Engineer: How can an antibody hold a surface that is greasy in one patch and charged in the next? This site on a dirigent protein from the BOP clade of grasses and their relatives mixes strands and loops. It offers aromatic and aliphatic side chains, acids close to a basic residue, and exposed backbone that can hydrogen-bond. The binder is an antibody Fv, numbered sequentially along each chain, with H: for heavy and L: for light.
Target sequence, possibly one domain of the protein: MHDVLTGATPTAVQVLNGPGGHFGDTIVIDDVLTATASRSSSAVGRAMGQYIWASAGNPELLVSMEVVLTSGPYAGSSVTVVGRDDIGAPVRELSVVGGTGQFRMATGYVLWKTVSLDHPNAVLELDVYVNP
Starting design, VH and VL: VH: DVQLQESGPSLVKPSQTLSLTCSVTGDSVTSRWWSWIRKFPGNRLEYMGYVDSDGDTRYNPSLKSRISITRDTSKNQYYLDLNSVTTEDTATYYCANNNGDYWGQGTLVTVSA VL: DIVLTQSPATLSVTPGNSVSLSCRASQSVGYYLHWYQQKSHESPRLLIKAAVTRVSGIPSRFSGSGSGTDFTLSINSVETEDFGMYFCQQIDARPRTFGGGTKLEIK

Computed backbone of the complex, before any changes:
């Protein structure tokens, strides 16, 4: 997952500025998912949604996104992912709260890691576990 | 576990190119972003730059005309080249992942006539 | 470049006492600040990420606080193994920069 806020072709944009510090800042994303950390590796999906700085005293985000597969046997199917992202934690767990297509009525979880960071840009790894 | 080790000459003459190698074990050089940092005498640390998972680089502007960071994916290594060195480039050089979780042991490079 | 000013430059402490190390940024860096420990002849060791998050394996006597421009590393009940250099690093703006360091030494 490649989150790019800068340059000519950003994948994320800040749409709201919070009242002070970062609290309330809101970023809309349309990030590419690739098979490896290389952005030139095979695209496997997209993550579309938002994250909101939702803690006044801690570096915590509320993430809401649809993870759509664009290749493989489940191409065109998606999972809905929502959860708390403590950006300082090495691994963050998000909930799979539903899905579409072959993932209709899905449950499960996502383990989310920051692989590399050059703020504001990041590469994130998602391990998605879907209960069939 | 990920391990990093710097290698290269400990003495370089002024105006020459300082060349260092970082050998990475326990992970692929293509799976993370990798950095060079140096520590001058007097305990001043300087972030020099990184190479990303695609081989693209970003450098500290203070070094941009002299620095090159490259990698060899078949050897699982990445490299620092610093051109036209002076005695002010004398420092301990570290390789590290860009997140700062894993560091090499450091190698002292002295620039002296 | 963002300048990080660490104070004091040297801090002498008797083992068992508690200390606080300061890092002040020339402009806001939000939570994008790390703390490192470096002992003599060793590489830097990451202690605290994102101003407040202790890295796995770091003793609980280490804690980080602050955001924006003012940051503190606290060490409760300093042990003899804690003596050495401490650096803050901001990772918010390019280029990343380090503070000048605080030397923690035995009194």
């Amino acid at each position: 997952m490649h989150d790019v806020l800068t340059g000519a072709t950003p994948t994320a944009v800040q749409v709201l500025n919070g009242p002070g510090g970062h609290f309330g800042d809101t970023i809309v994303i349309d990030d590419v998912l690739t098979a490896t950390a290389s952005r030139s590796s095979s695209a496997v999906g997209r993550a579309m949604g938002q994250y909101i700085w939702a803690s006044a005293g801690n570096p915590e985000l509320l993430v809401s996104m649809e993870v759509v597969l664009t290749s493989g046997p489940y191409a065109g199917s998606s999972v809905t992912v929502v959860g708390r992202d403590d950006i300082g934690a090495p691994v963050r767990e998000l909930s799979v709260v539903g899905g579409t297509g072959q993932f209709r009525m899905a449950t499960g979880y996502v383990l989310w890691k920051t692989v590399s960071l050059d703020h504001p840009n990041a590469v994130l790894e998602l391990d998605v576990y879907v209960n069939p | 576990d990920v391990q990093l080790q710097e290698s290269g000459p400990s003495l370089v003459k002024p105006s020459q190119t300082l060349s260092l190698t970082c050998s990475v074990t326990g992970d692929s050089v293509t799976s993370r972003w990798w950095s060079w940092i140096r520590k001058f005498p007097g305990n001043r640390l300087e972030y020099m730059g990184y190479v990303d998972s695609d081989g693209d680089t970003r450098y500290n502007p203070s070094l941009k005309s002299r620095i090159s960071i490259t990698r060899d994916t078949s050897k699982n290594q990445y490299y620092l080249d610093l051109n036209s060195v002076t005695t002010e480039d004398t420092a301990t050089y570290y390789c590290a992942n860009n997140n700062g979780d894993y560091w090499g042991q450091g190698t002292l490079v002295t620039v002296s006539a | 470049d963002i300048v990080l000013t660490q104070s004091p430059a040297t801090l002498s402490v008797t083992p068992g006492n508690s200390v606080s190390l300061s890092c002040r940024a020339s402009q806001s860096v939000g939570y994008y600040l790390h703390w490192y420990q470096q002992k003599s002849h060793e590489s830097p060791r990451l202690l605290i990420k994102a101003a407040v998050t202790r890295v796995s394996g770091i003793p609980s006597r280490f804690s980080g606080s602050g955001s924006g421009t003012d940051f503190t590393l606290s060490i409760n009940s300093v042990e003899t193994e804690d003596f050495g250099m401490y650096f803050c690093q901001q990772i918010d703006a390019r280029p990343r920069t380090f503070g000048g360091g605080t030397k923690l030494e035995i009194k």
What do the effects rest on?

Analyst: Every effect reported here comes from an interface score given by a structure prediction model. Structures and outcomes alike are computed, not measured, and whether any design really binds is unknown.

Engineer: Start with H:p.Ser53Thr + L:p.Tyr31Gln, in CDR-H2 and CDR-L1. What does this mutant do?

Analyst: It comes out far behind the starting design in the prediction. Before the swaps, H:Ser53 rests against target Ala37, while L:Tyr31 hydrogen-bonds to the backbone of Gly57 and covers Asn58 and Pro59. Neither replacement side chain is placed reliably by the model. Losing the tyrosine ring may matter, but the pair can't be separated. The starting design remains the reference.

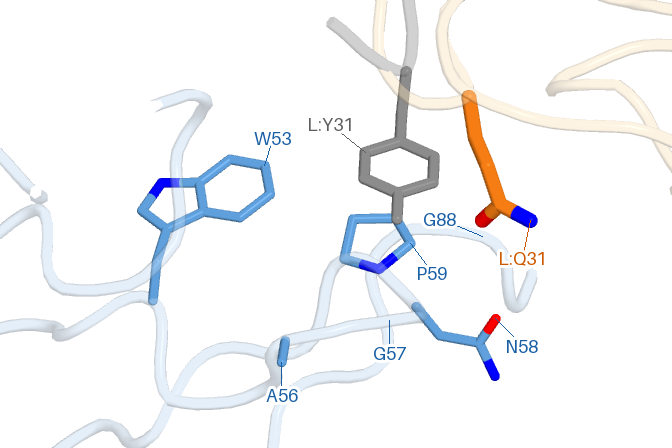
Close-up of L:p.Tyr31Gln, with the old side chain gray, the new one orange and target residues Trp53, Ala56, Gly57, Asn58, Pro59 and Gly88 blue. Dashes in these pictures mark polar contacts in a single prediction; the text follows the consensus of the predictions, so the two can differ.

Engineer: Next, two light-chain swaps, L:p.Tyr32Trp in CDR-L1 + L:p.Ala50Val in CDR-L2. How do they fare?

Analyst: This mutant is predicted to bind better, and both swaps carry forward. L:Tyr32 touches target Ile87, Leu117 and His119 and hydrogen-bonds to His119; L:Trp32 keeps all of that and adds Trp53. L:Ala50 makes only slight contact, whereas L:Val50 sits against Pro59 and Ile87. The larger nonpolar surface probably suits this greasy patch, although H:Asp54 and L:Tyr31 each lose a hydrogen bond to target backbone.

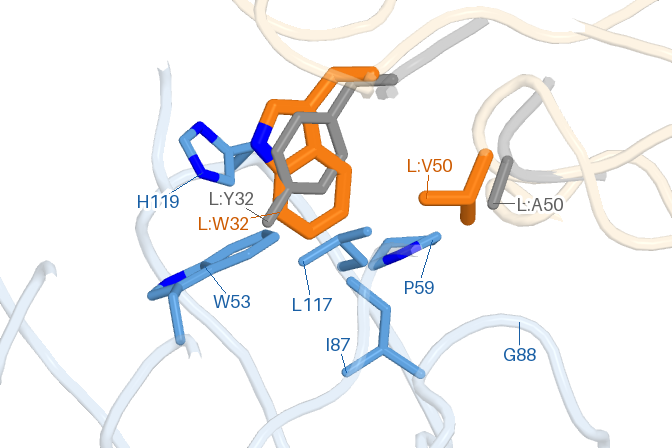
Close-up of L:p.Tyr32Trp and L:p.Ala50Val, with target residues Trp53, Pro59, Ile87, Gly88, Leu117 and His119.

Engineer: On that new best design so far, what follows from H:p.Tyr50Asn in CDR-H2 + L:p.Tyr31Asn in CDR-L1?

Analyst: The pair is predicted to destabilize the complex, so neither is kept. H:Tyr50 hydrogen-bonds to target Asp118 and lies against it; H:Asn50 makes only marginal contact. L:Tyr31 touches His22, Trp53, Asn58 and Pro59, but L:Asn31 keeps only Pro59. Both swaps trade a broad ring for a short polar group, which likely leaves surface uncovered.

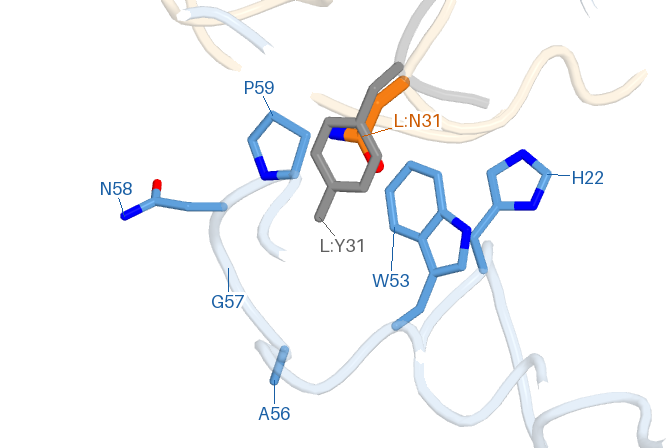
Close-up of L:p.Tyr31Asn, with target residues His22, Trp53, Ala56, Gly57, Asn58 and Pro59.

Engineer: Now H:p.Ser31Tyr in CDR-H1 + L:p.Arg94Tyr in CDR-L3. Does the balance shift?

Analyst: Yes, it comes out ahead in the prediction, and both swaps join the best design so far. H:Ser31 has little contact, while H:Tyr31 lies against target Val115 and hydrogen-bonds to Glu125. On the light chain, L:Arg94 gives up a salt bridge with Asp118 and a hydrogen bond to its backbone, and L:Tyr94 replaces them with only slight contact. The new contacts of H:Tyr31 may outweigh that loss, though the swaps aren't tested apart.

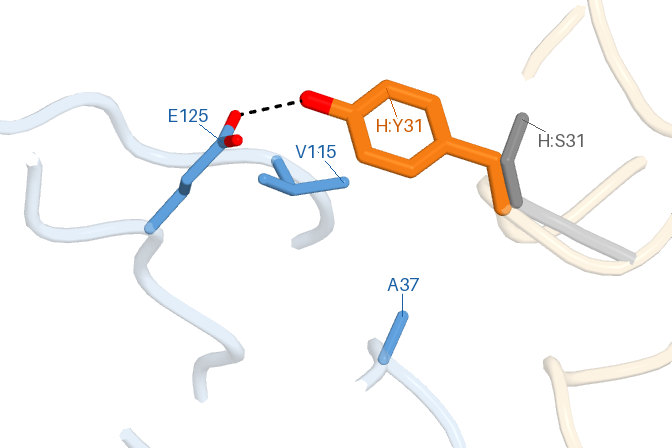
Close-up of H:p.Ser31Tyr, with target residues Ala37, Val115 and Glu125.

Engineer: Take H:p.Asn98Ile in CDR-H3 + L:p.Arg96Thr in CDR-L3. What is the verdict?

Analyst: Predicted to bind better; both swaps are carried forward. Yet H:Asn98 and L:Arg96 each lose a hydrogen bond to the backbone of target Leu117. H:Ile98 instead sits against Ser116 and Asp118, and L:Thr96 has no steady contact. L:Asp92 gains a hydrogen bond from its own backbone to His119, while H:Trp33 loses Leu117. These contacts don't clearly explain the gain.

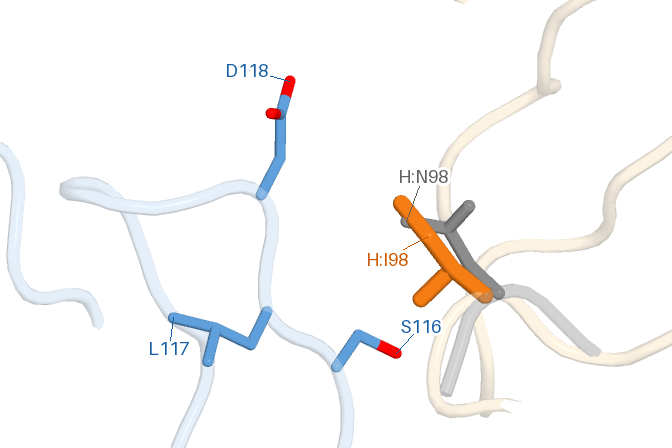
Close-up of H:p.Asn98Ile, with target residues Ser116, Leu117 and Asp118.

Engineer: What if the mutant carries H:p.Tyr50Glu in CDR-H2 + L:p.Asp92Phe in CDR-L3?

Analyst: It is predicted to bind far worse, and the best design so far is unchanged. H:Glu50 replaces tyrosine's hydrogen bond to target Asp118 with a second negative charge nearby, and that repulsion is a likely cost. L:Phe92 lies against His119 and keeps the backbone hydrogen bond, but the one made by aspartate's side chain is gone.

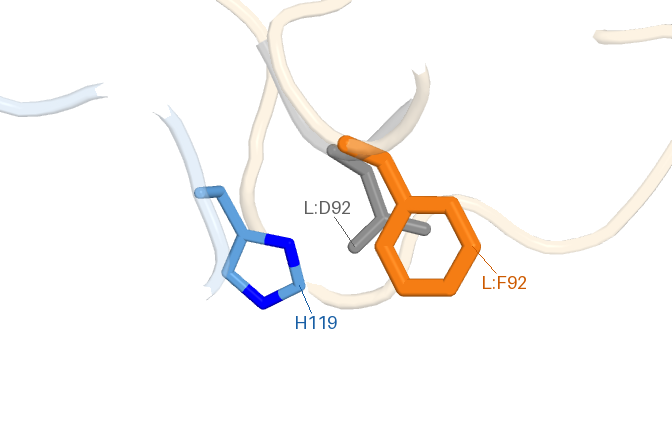
Close-up of L:p.Asp92Phe, with target residue His119.

Engineer: Consider two neighbours in CDR-L1, L:p.Tyr31Lys + L:p.Trp32Val. What happens?

Analyst: The complex is predicted to be strongly destabilized, and neither swap is kept. L:Lys31 retains the hydrogen bond to the backbone of target Gly57 but loses contact with Trp53, Asn58 and Pro59. L:Val32 still touches His119, without tryptophan's hydrogen bond or its reach to Trp53, Ile87 and Leu117. Nearby, L:Asp92 loses both hydrogen bonds to His119. Losing two aromatic side chains together probably strips the patch of cover.

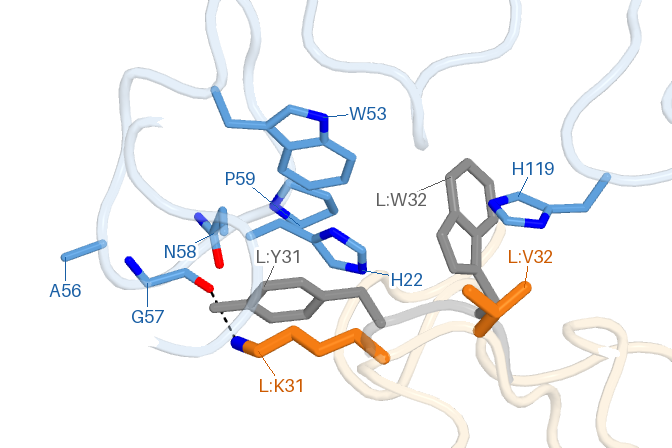
Close-up of L:p.Tyr31Lys and L:p.Trp32Val, with target residues His22, Trp53, Ala56, Gly57, Asn58, Pro59 and His119.

Engineer: And H:p.Ser53Phe + H:p.Asp54Leu, side by side in CDR-H2?

Analyst: Far behind in the prediction, so the best design so far stands. H:Phe53 gains plenty of contact, reaching target His2, Ala37, Ser38, Arg39 and Val123. H:Asp54, however, gives up its salt bridge with Arg39 and its hydrogen bonds to Ser38, Ser40 and the backbone of Arg39; H:Leu54 only grazes the two serines. An uncharged, nonpolar side chain can't replace those polar links, which may be why the added contact doesn't pay.

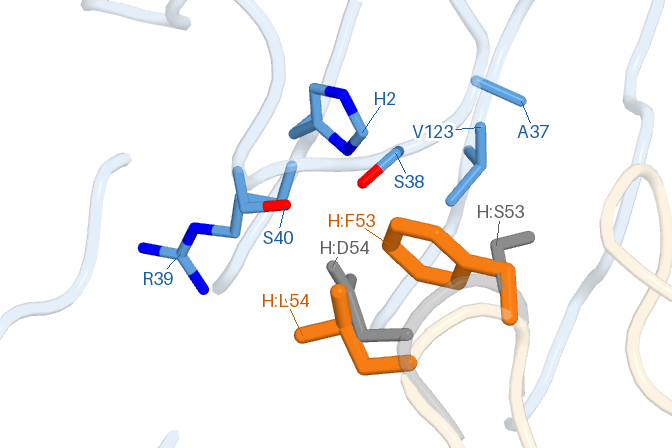
Close-up of H:p.Ser53Phe and H:p.Asp54Leu, with target residues His2, Ala37, Ser38, Arg39, Ser40 and Val123.

Engineer: H:p.Tyr50Lys puts a positive charge in CDR-H2, and L:p.Trp32Glu a negative one in CDR-L1. How does the mutant score?

Analyst: It is predicted to bind far worse, and both swaps are dropped. H:Lys50 does form a salt bridge with target Asp118 and stays in contact with it. L:Glu32, though, touches only His119, losing Trp53, Ile87, Leu117 and the hydrogen bond. A charged side chain is probably a poor match for that nonpolar patch, though the fault can't be pinned on one swap.

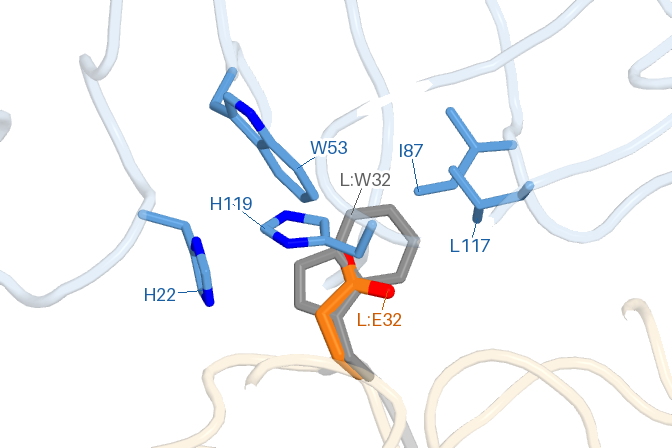
Close-up of L:p.Trp32Glu, with target residues His22, Trp53, Ile87, Leu117 and His119.

Engineer: Try H:p.Tyr31Phe in CDR-H1 + L:p.Lys49Tyr in the light-chain framework. What changes?

Analyst: The mutant comes out far behind in the prediction and isn't adopted. H:Phe31 keeps target Val115 but loses Glu125, including the hydrogen bond, since phenylalanine has no hydroxyl. L:Lys49 has slight contact with Gly88, and L:Tyr49 settles more fully against it. The contacts alone don't account for so large a drop.

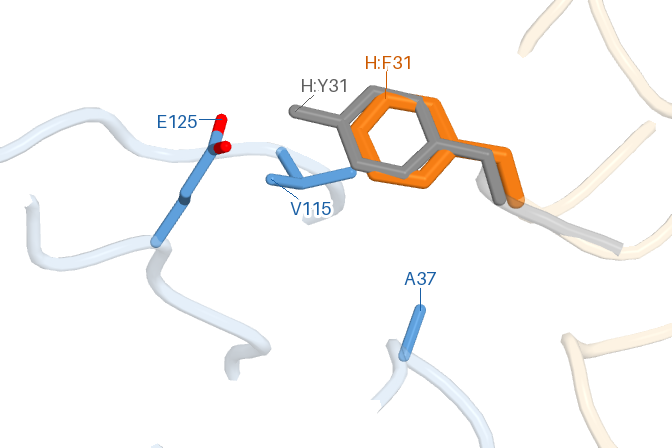
Close-up of H:p.Tyr31Phe, with target residues Ala37, Val115 and Glu125.

Engineer: H:p.Ser53Ala in CDR-H2 + L:p.Asp92Ser in CDR-L3 trims two side chains. What is the effect?

Analyst: Practically none: the prediction puts it level with the best design so far, which stays in place. H:Ala53 still rests against target Ala37, as serine does. L:Ser92 keeps the backbone hydrogen bond to His119 but loses the side-chain one, which may therefore contribute little.

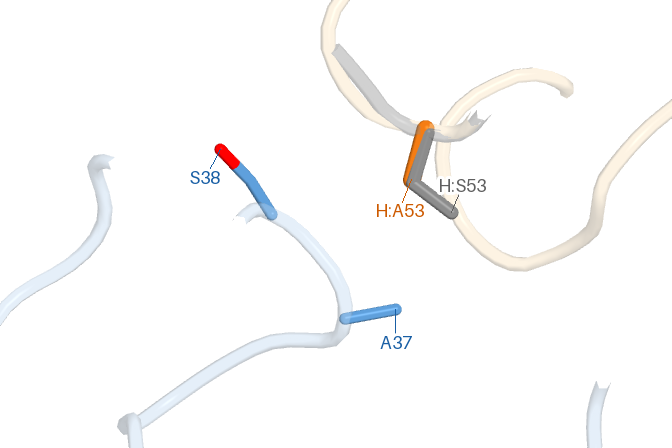
Close-up of H:p.Ser53Ala, with target residues Ala37 and Ser38.

Engineer: How about two tryptophans in CDR-H2, H:p.Tyr50Trp + H:p.Asp54Trp?

Analyst: They are predicted to destabilize the complex severely, so neither is retained. H:Trp50 keeps both the hydrogen bond to target Asp118 and the contact with it. H:Trp54 still lies against Ser38 and Arg39, but aspartate's salt bridge and hydrogen bonds vanish. Losing the negative charge beside Arg39 is a plausible cause.

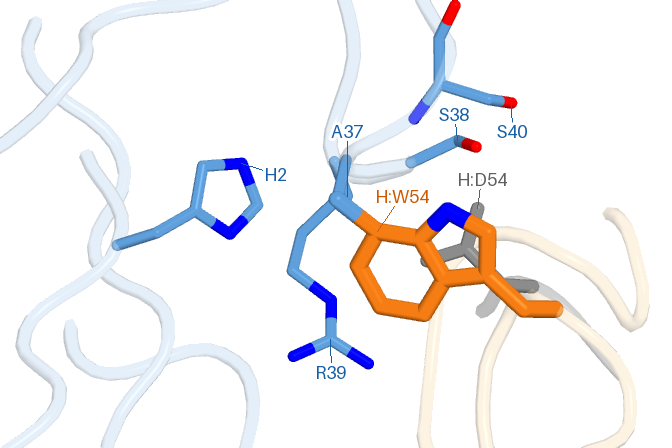
Close-up of H:p.Asp54Trp, with target residues His2, Ala37, Ser38, Arg39 and Ser40.

Engineer: In CDR-H3, what does H:p.Ile98Arg + H:p.Asn99Ser do?

Analyst: This one is predicted to bind worse, and the best design so far holds. H:Arg98 gains a salt bridge with target Asp118 and a hydrogen bond to the backbone of Leu117. H:Asn99, meanwhile, hydrogen-bonds to the backbones of Thr114, Val115 and Leu117, and H:Ser99 has no steady contact. Its shorter side chain may not reach them, a loss the new charge pair doesn't offset.

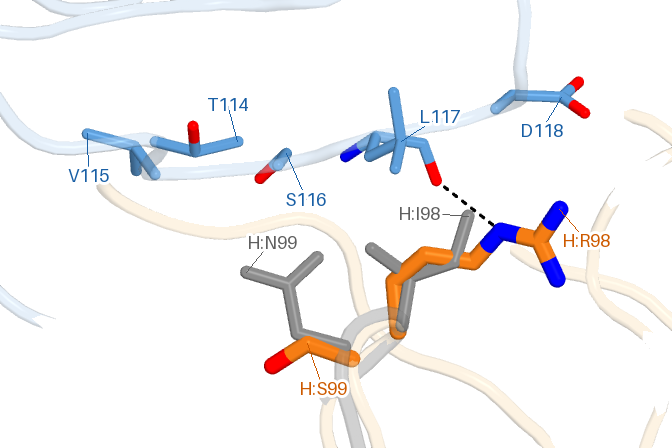
Close-up of H:p.Ile98Arg and H:p.Asn99Ser, with target residues Thr114, Val115, Ser116, Leu117 and Asp118.

Engineer: Then H:p.Tyr31Phe in CDR-H1 + H:p.Asp54His in CDR-H2?

Analyst: Far behind again in the prediction, and nothing is carried forward. H:Phe31 touches target Ala37 and Val115 but loses Glu125. H:His54 keeps a hydrogen bond to Ser40 and little else; the salt bridge with Arg39 is gone. Histidine can't supply aspartate's negative charge, a likely part of the cost.

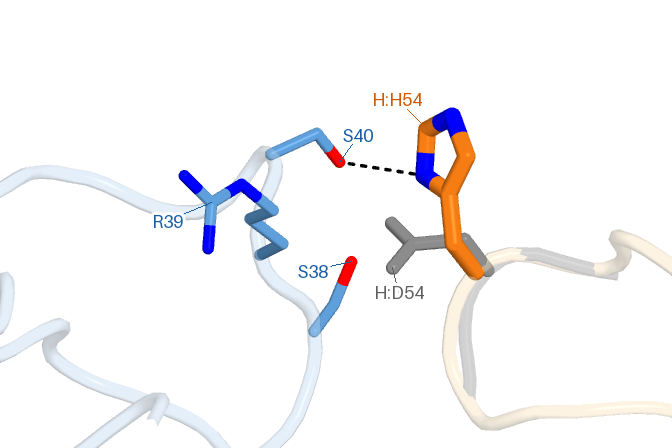
Close-up of H:p.Asp54His, with target residues Ser38, Arg39 and Ser40.

Engineer: And L:p.Tyr31Asn in CDR-L1 + L:p.Val52Met in CDR-L2?

Analyst: The pair is predicted to bind worse and is set aside. L:Asn31 makes only slight contact with target Trp53, Gly57 and Pro59, without tyrosine's hydrogen bond to the Gly57 backbone. L:Met52 shifts from Pro59 to Asn58. The smaller, non-aromatic side chain at L:31 probably covers less of the loop.

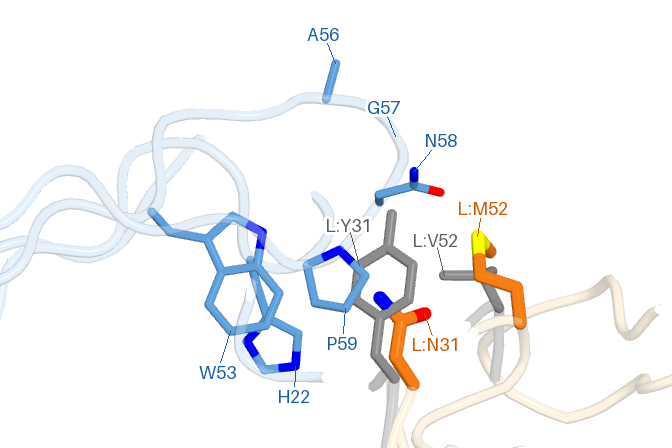
Close-up of L:p.Tyr31Asn and L:p.Val52Met, with target residues His22, Trp53, Ala56, Gly57, Asn58 and Pro59.

Engineer: Which design finishes as the overall best?

Analyst: The one carrying H:p.Ser31Tyr + H:p.Asn98Ile + L:p.Tyr32Trp + L:p.Ala50Val + L:p.Arg94Tyr + L:p.Arg96Thr. It is predicted to bind far better than the starting design, with a confidently modelled interface.
Final design, VH and VL: VH: DVQLQESGPSLVKPSQTLSLTCSVTGDSVTYRWWSWIRKFPGNRLEYMGYVDSDGDTRYNPSLKSRISITRDTSKNQYYLDLNSVTTEDTATYYCANINGDYWGQGTLVTVSA VL: DIVLTQSPATLSVTPGNSVSLSCRASQSVGYWLHWYQQKSHESPRLLIKVAVTRVSGIPSRFSGSGSGTDFTLSINSVETEDFGMYFCQQIDAYPTTFGGGTKLEIK

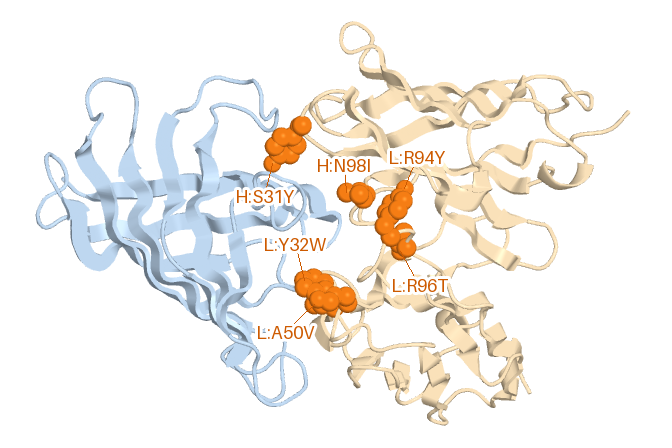
The whole final complex, with the target pale blue, the binder pale orange and the side chains that differ from the start shown as orange spheres.

Engineer: So what does this target want from a binder?

Analyst: The predictions favor aromatic side chains on the light chain: tyrosine at L:31 over Gln, Asn or Lys, and tryptophan at L:32 over Tyr, Val or Glu, with valine at L:50 beside them. On the heavy chain they favor tyrosine at H:31, which meets Val115 and Glu125, and tyrosine at H:50 against Asp118. Aspartate at H:54 answers Arg39 and its neighbours; Leu, Trp and His all arrive in mutants that fall far behind. Isoleucine at H:98 and asparagine at H:99 complete the set.

H:53 seems to accept alanine in place of serine, and L:92 serine in place of aspartate. What to avoid is an acid at H:50 facing Asp118, a charge at L:32 in the nonpolar patch, and the loss of the negative charge at H:54. More contact or a new salt bridge is no guarantee of a better prediction. Every swap is tested alongside another, so each of these lessons is a strong hint at most, not an isolated effect.